The binder covers a surface of a Pedobacter MoaD/ThiS family protein where a strand runs into a loop beside a helix. The binder is an antibody Fv, with its heavy and light chains each numbered sequentially. All structures and outcomes here are computed predictions, not experimental measurements.

Target: MKIKMYAVLKDYFPNTLEIASDIKAISELQKVLEDQNPSAKAILKLSRFAVDDAFVSLDFALKGGETISVIPPSSGG

Starting design: VH: QVQLQHSGGGLEQPGGSLRISCAASGFNLDDFDTSWVRQAPGKGLQWVSTILSGDDSTHYADSVRGRFTVSRDTSKNMVYLQMNSLRVEDTALYYCVKLNSDESFWGQGTLVTVSS VL: DIQMTQSPATLSVSPGETVTLSCRASQSVSKYLAWYRHKAGQAPMILVSGASKLASGAPARFSGSGYGTEFTLTITSLQSEDFAVYYCLQILYIPLTFGQGTKVEVK

This is the structural model for those sequences.
Amino acid sequence: MKIKMYAVLKDYFPNTLEIASDIKAISELQKVLEDQNPSAKAILKLSRFAVDDAFVSLDFALKGGETISVIPPSSGG
Amino acid sequence: QVQLQHSGGGLEQPGGSLRISCAASGFNLDDFDTSWVRQAPGKGLQWVSTILSGDDSTHYADSVRGRFTVSRDTSKNMVYLQMNSLRVEDTALYYCVKLNSDESFWGQGTLVTVSS
Amino acid sequence: DIQMTQSPATLSVSPGETVTLSCRASQSVSKYLAWYRHKAGQAPMILVSGASKLASGAPARFSGSGYGTEFTLTITSLQSEDFAVYYCLQILYIPLTFGQGTKVEVK
């Protein structure tokens, strides 16, 4: 599973993060990112997640192998 | 039923080459990351390489980078580890492993011995 | 790379005892920690996945706990097959990393 960081999120995370774990939902991914860098918690809560160029909800189910984009709020940037 | 069957192990000399393989049945290797893990005599478990399911990216432990190549043949549902420039310290029992589930599928492994 | 440190290195105990093994990660791996039992001459057996979920086919005497950087495996009422080496494995980040193992041996 490959995670792409956008805009200000690149200050908190590598531009691309590779995760081998079997994460089942976007909400789990959000928690993993918060655990990795707690100072990003506020901006992550305001960020949106996209799978295959479409924004998805936090309960979106993951199968593994997806590429996920993490997009911070444009005005919060 | 899910199975991983290993083949290709054996004895080689330092500097030699060997290819080991793992055949999956009961599931598609395309759907999962596949890892090679080894255990040298008297040592703990060591991660060797992974091939990712999504984009087939490959990753290697520093001790094998540039010498080992992991690959997948999806039409045969097989994973391979090509081992070149073998060293005595590569002597180990090698496991092909599906690590991203609540069930671990290690198989019996295949023994690679590198000795002059 | 994430270092996984297990303690103790060796534990000498009698059958029927309850023991706790520790695993520490150098940075957070959230819940993505597995425990394995490895007896000589056999493939490793998964005991716990997701830090605390008893794996399919693992005996009920095993339990795991922890989150982030600190994890434990508890074995209640040790059986003869439990005298083995135990490994923790973080499966969140590449490269995947094992702890160095804890050997549980008969006293």
């Amino acid at each position: 599973m490959k995670i792409k960081m956008y805009a200000v999120l690149k200050d908190y995370f590598p531009n691309t993060l590779e995760i081998a774990s079997d994460i089942k939902a976007i909400s789990e991914l959000q928690k993993v990112l918060e655990d990795q860098n707690p100072s990003a918690k506020a901006i992550l809560k305001l960020s949106r997640f996209a799978v295959d160029d479409a924004f998805v909800s936090l309960d979106f189910a993951l199968k593994g192998g997806e590429t996920i984009s993490v997009i911070p709020p444009s005005s919060g940037g | 039923q899910v199975q991983l069957q290993h083949s290709g192990g054996g004895l080689e000399q330092p500097g030699g080459s060997l290819r080991i393989s793992c055949a999956a049945s009961g599931f598609n290797l395309d759907d999962f990351d596949t890892s090679w893990v080894r255990q040298a005599p008297g040592k703990g478990l060591q991660w060797v390489s992974t091939i990712l399911s999504g984009d087939d990216s490959t990753h290697y432990a520093d001790s094998v980078r540039g010498r080992f190549t992991v690959s997948r043949d999806t039409s045969k549902n097989m994973v391979y580890l090509q081992m070149n420039s073998l060293r005595v310290e590569d002597t180990a029992l090698y496991y092909c492993v599906k690590l991203n589930s609540d069930e671990s599928f290690w198989g019996q492994g295949t023994l690679v011995t590198v000795s002059s | 790379d994430i270092q996984m440190t297990q303690s103790p290195a060796t534990l000498s105990v009698s059958p029927g005892e309850t023991v706790t093994l520790s695993c520490r990660a150098s940075q957070s791996v959230s819940k993505y920690l597995a425990w394995y039992r490895h007896k000589a001459g056999q493939a490793p057996m998964i005991l716990v996945s997701g830090a605390s979920k008893l794996a399919s086919g693992a005996p009920a005497r095993f339990s795991g706990s922890g989150y982030g950087t600190e994890f434990t495996l508890t074995i209640t009422s040790l059986q003869s097959e439990d005298f083995a080496v135990y490994y923790c494995l973080q499966i969140l980040y590449i490269p995947l990393t094992f702890g160095q193992g804890t050997k549980v041996e008969v006293k």

Initially, the light chain makes most of the contacts. Light Y32 lies against target S21, I23 and V32 and hydrogen-bonds to E28, while light residues 91 to 94, in CDR-L3, follow target I19 to S21. Each variant modifies the incumbent, the best design so far, and its changes carry forward only if it takes over that role.

Problem: What does heavy S53T + light I94H do to the starting design?

Solution: It gives a poorer predicted binder. Light H94 rests on target A20 as isoleucine does, and heavy 53 makes no lasting contact either way. A polar ring may suit alanine's methyl group less well, but the contacts do not settle the cause.

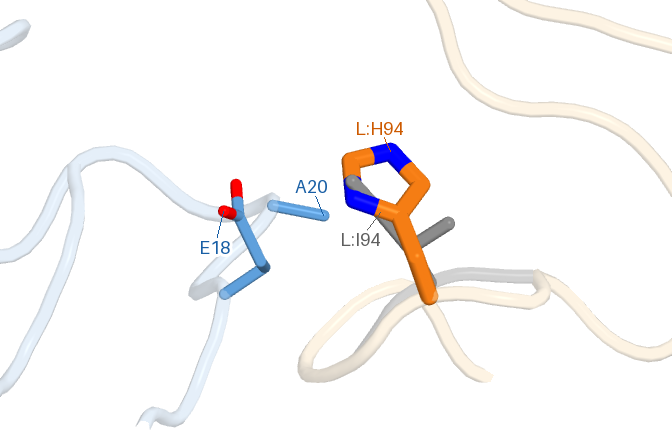
Light I94H near target E18 and A20, with the old side chain gray, the new one orange and target residues blue. Each close-up shows one of several predicted models, with close polar atoms joined by dashes; the text follows the consensus of the predictions, so the two can differ.

Problem: How does heavy L52H + light K31Y + light Y93K fare?

Solution: It is predicted to destabilize the complex greatly, and no reliable binding arrangement emerges. Light Y93 originally touches target I19 and hydrogen-bonds to Q36, while the other two positions contribute little contact. Placing a charge beside nonpolar I19 is one plausible cost.

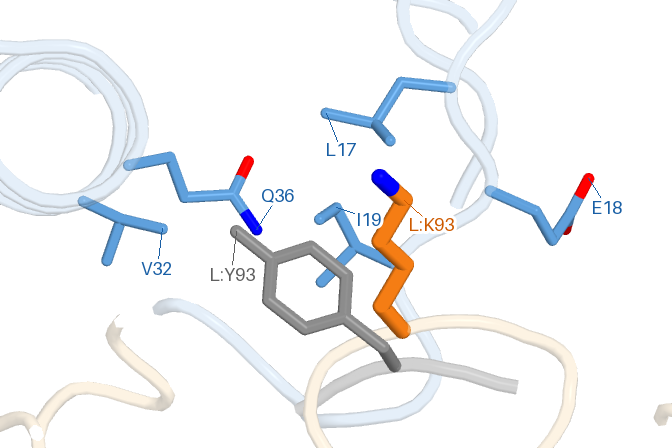
Light Y93K with target I19 and Q36.

Problem: What follows from light Y93R + light I94L?

Solution: A weaker binder is expected. Light R93 lies against target L17 and I19 but lacks tyrosine's bond to Q36. Light L94 keeps the A20 contact and adds a backbone bond to target E18. Although other backbone bonds appear, losing those from heavy H59 to target E18 and light S30 to target D35, both side-chain hydrogen bonds, may outweigh the gains.

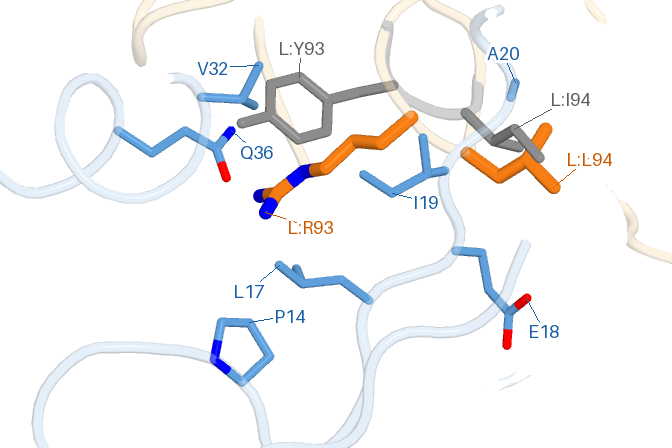
Light Y93R + light I94L with target L17, E18, I19 and A20.

Problem: How does light S28Y + light Y93I + light L96I compare?

Solution: This is a poorer predicted binder. Light Y28 stays against target D35 and adds a backbone bond to Q36. Light I93 touches target L17 and Q36 but gives up I19 and tyrosine's hydrogen bond, while light 96 loses a marginal contact with A20. Isoleucine's early branching may fit position 93 poorly.

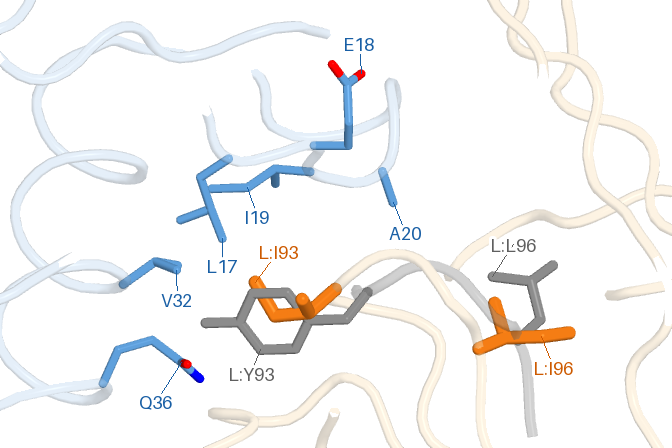
Light Y93I + light L96I with target L17, I19, A20 and Q36.

Problem: What happens with heavy D33A + heavy S101P + light Y32H?

Solution: A much weaker binder is expected, with no dependable placement on the target. The original heavy residues only graze target A20 and D22. Light Y32 has more to lose, and the smaller histidine may not reproduce its packing and reach to target E28.

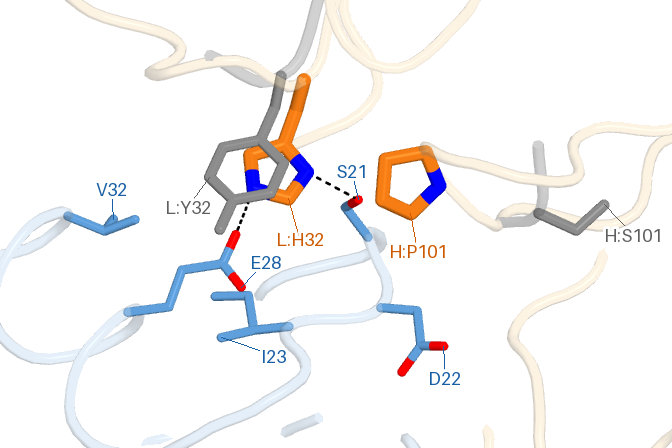
Light Y32H + heavy S101P with target S21, D22 and E28.

Problem: What is the effect of light K53T + light A55E + light I94M?

Solution: Predicted binding is essentially unchanged, so the incumbent stays. Light 53 and 55 make no steady target contact. Light M94 preserves the A20 contact and adds a backbone bond to target E18, suggesting that a flexible nonpolar side chain is tolerated.

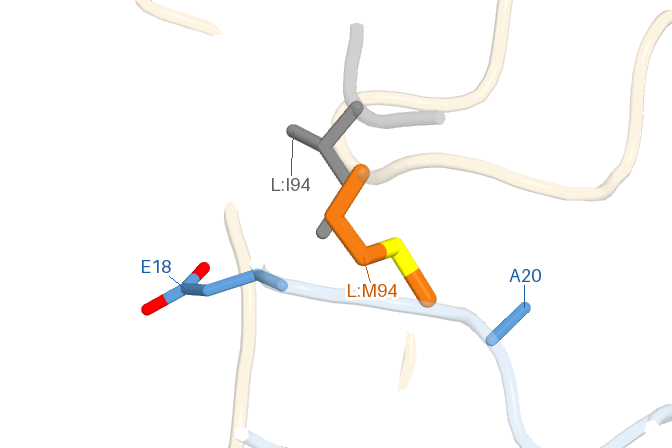
Light I94M with target E18 and A20.

Problem: Where does heavy S53P + light Y32H lead?

Solution: The pair is predicted to destabilize the complex severely, leaving its geometry uncertain. Heavy S53 has no lasting contact to lose, though proline could distort its loop. Two large setbacks sharing light Y32H point toward tyrosine's packing and E28 bond without isolating them.

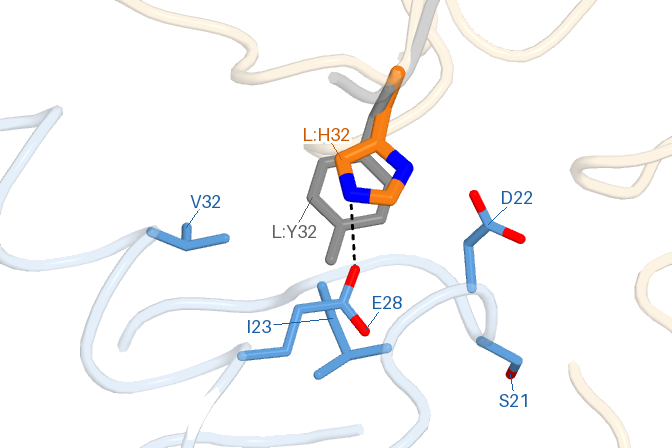
Light Y32H with target I23, E28 and V32.

Problem: How does heavy T34M + heavy G54A + light I91Y perform?

Solution: It is expected to be a weaker binder. Light 91 trades its backbone bond with target S21 for packing, and light S30 loses its bond to target D35. Heavy 54 goes from grazing target G65 to resting on G64, while heavy 34 remains out of contact. The lost bonds may explain the decline.

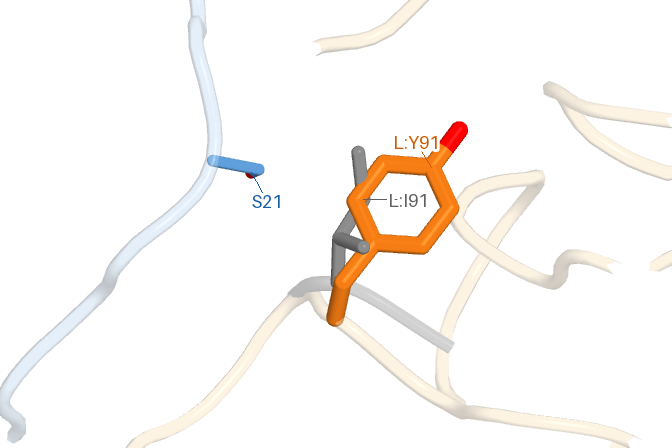
Light I91Y beside target S21.

Problem: What comes of heavy L29V + light I91Y + light Y93L?

Solution: A better predicted binder results and becomes the incumbent. Here light Y91 both presses against target S21 and keeps the backbone bond. Light L93 retains target I19, a good nonpolar match, without tyrosine's Q36 bond. Light S28 gains a backbone bond to Q36, although some contacts with target E18 and D35 lapse. Heavy 29 stays off the interface.

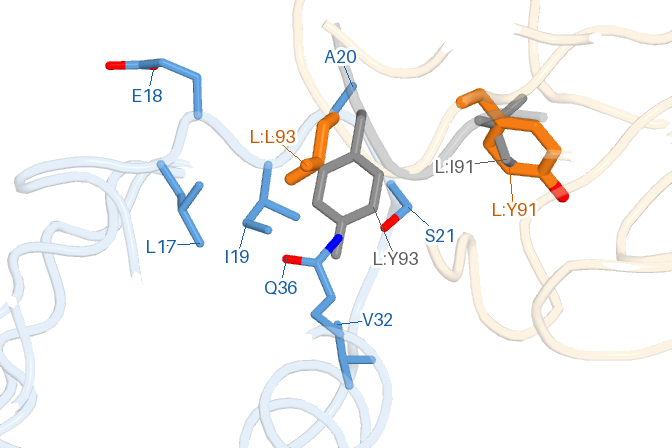
Light Y93L + light I91Y with target I19, S21 and Q36.

Problem: How does heavy H59Y + light Y32F compare with this incumbent?

Solution: It is predicted to destabilize the complex. Light F32 still touches target S21 and I23 but lacks the hydroxyl that bonds to E28. Heavy 59 adds a hydrogen bond to its target E18 contact, light K31 forms a salt bridge with E28, and D35 contacts return. A decline despite these gains suggests that the hydroxyl matters.

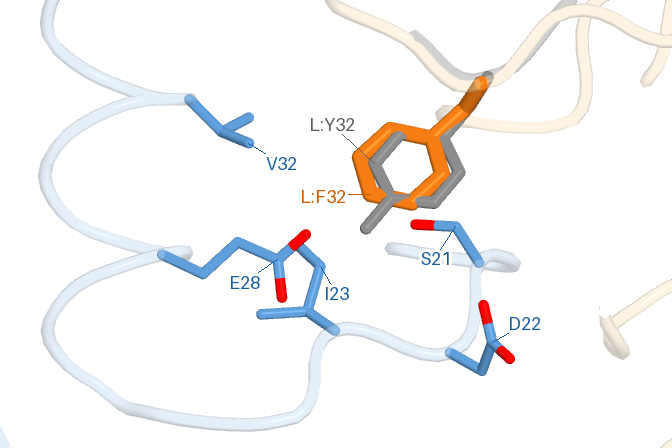
Light Y32F with target S21, I23 and E28.

Problem: What does the reversal light Y91I + light L93Y do?

Solution: It yields a poorer predicted binder. Light Y93 recovers its bond to target Q36, and contacts with D35 and V32 return. However, light I91 loses target S21, and light S28 loses its Q36 bond. With heavy V29 retained, this supports light Y91 and L93 as a pair.

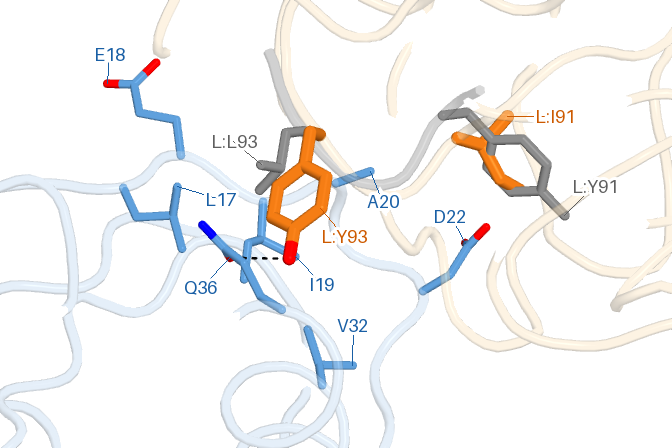
Light L93Y + light Y91I with target I19, A20 and Q36.

Problem: How does heavy S101G + light I94M fare?

Solution: These changes are predicted to stabilize the complex and are kept. Heavy 101, previously out of contact, now brushes target D22, perhaps through glycine's backbone freedom. Light M94 preserves the incumbent's contacts with target E18 and A20, while light S30 and Y67 regain interactions with D35. Neither change earns credit alone.

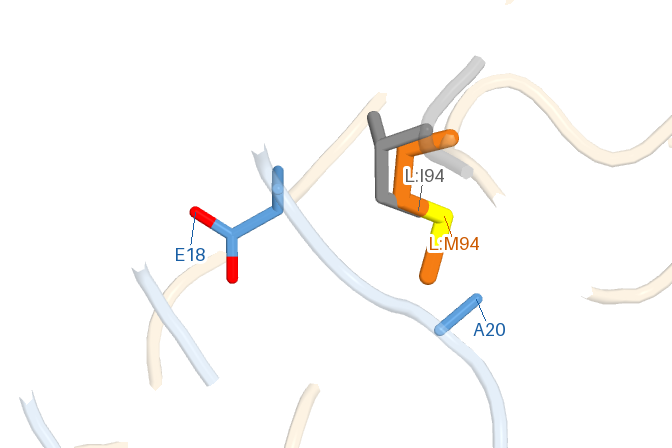
Light I94M beside target E18 and A20.

Problem: What follows from heavy D33N + heavy T34M + heavy L52E?

Solution: The variant is expected to be a stronger binder and replaces the incumbent. Where leucine only grazes target E18, heavy E52 hydrogen-bonds to the backbone of target M1. That bond may outweigh repulsion from nearby E18, and heavy D33N may help by removing a negative charge. Heavy 33 still skims target A20, and heavy 34 makes no steady contact.

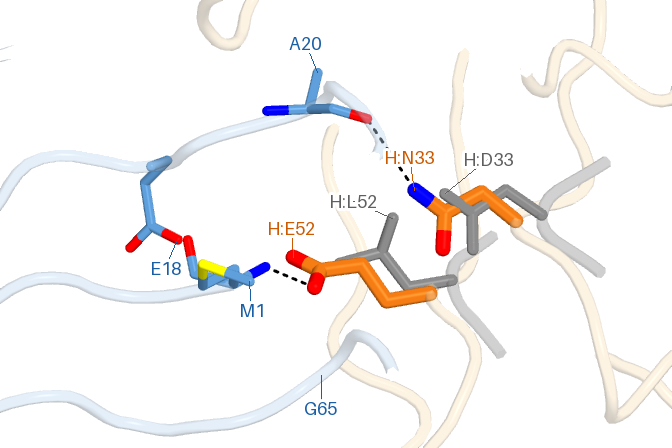
Heavy L52E + heavy D33N with target M1, E18 and A20.

Problem: What happens with heavy S53D + heavy D55E + light K31L?

Solution: It is a far poorer predicted binder, and its position shifts. Heavy 53 leaves target G65 for a K2 salt bridge and a T16 hydrogen bond, while heavy E55 newly grazes K4. Light 31 exchanges its salt bridge with target E28 for packing on Q36. Hydrogen bonds to target M1, D35 and Q36 also vanish, apparently costing more than the new contacts repay.

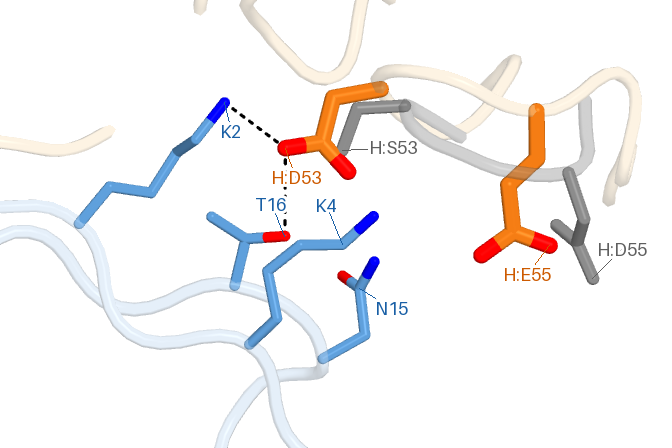
Heavy S53D + heavy D55E near target K2, K4 and T16, with the old binder overlaid on the new pose.

Problem: What is the effect of light S28T + light Y32K?

Solution: Much weaker binding is expected. Light T28 keeps the backbone bond to target Q36 and packs there instead of on D35. Light K32 forms a salt bridge with target E28 but loses I23 and V32, and light K31 loses its own bridge. Charge pairing seems a poor substitute for the aromatic ring.

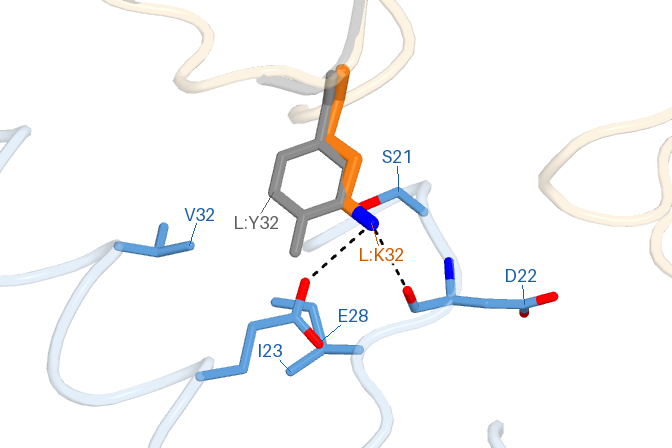
Light Y32K with target I23, E28 and V32.

Problem: How does heavy G101S + heavy E103S + light M94I compare?

Solution: It is predicted to destabilize the complex. The incumbent's heavy G101 makes a backbone hydrogen bond to target D22, which serine loses. Light 94 keeps its contacts and heavy 103 has none either way, making the lost bond the likeliest cause.

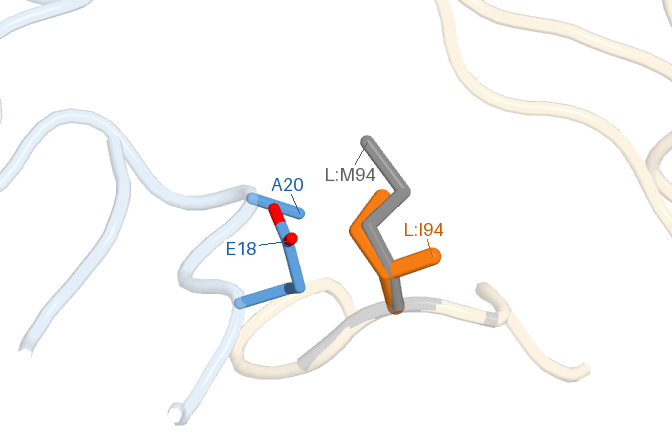
Light M94I with target E18 and A20.

The best design overall carries heavy L29V + D33N + T34M + L52E + S101G and light I91Y + Y93L + I94M. It is a far better predicted binder than the start, with a confidently modelled interface.

Final design: VH: QVQLQHSGGGLEQPGGSLRISCAASGFNVDDFNMSWVRQAPGKGLQWVSTIESGDDSTHYADSVRGRFTVSRDTSKNMVYLQMNSLRVEDTALYYCVKLNGDESFWGQGTLVTVSS VL: DIQMTQSPATLSVSPGETVTLSCRASQSVSKYLAWYRHKAGQAPMILVSGASKLASGAPARFSGSGYGTEFTLTITSLQSEDFAVYYCLQYLLMPLTFGQGTKVEVK

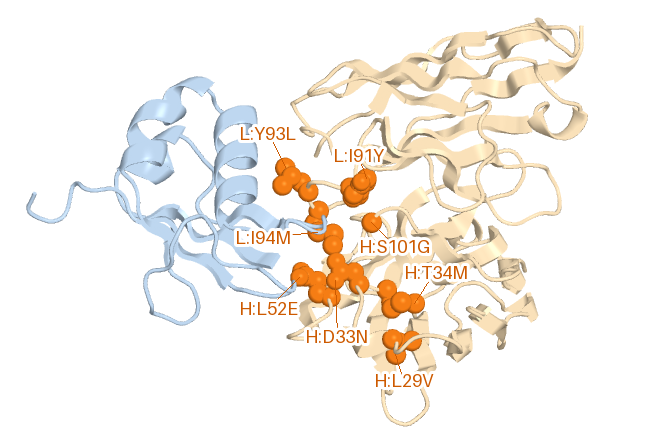
The final complex, with the target pale blue, the binder pale orange and side chains that differ from the start as orange spheres.

Against this target, the predictions favor tyrosine at light 32, its ring covering target S21, I23 and V32 and its hydroxyl reaching E28. They favor CDR-L3 backbone bonds to target E18, A20 and S21, with tyrosine at light 91 paired with leucine at 93, and a nonpolar residue such as methionine at 94. Polar light Q27, S28, S30 and Y67 engage target D35 and Q36, while positive light K31 meets E28. On the heavy chain, glycine at 101 and a hydrogen-bond acceptor at 52 appear to extend the interface to target D22 and M1.

Because the changes come in groups, single-position preferences remain inferences. With that caution, the predictions favor avoiding replacements for light Y32, positive charge or isoleucine at light 93, and new salt bridges that come at the expense of established contacts.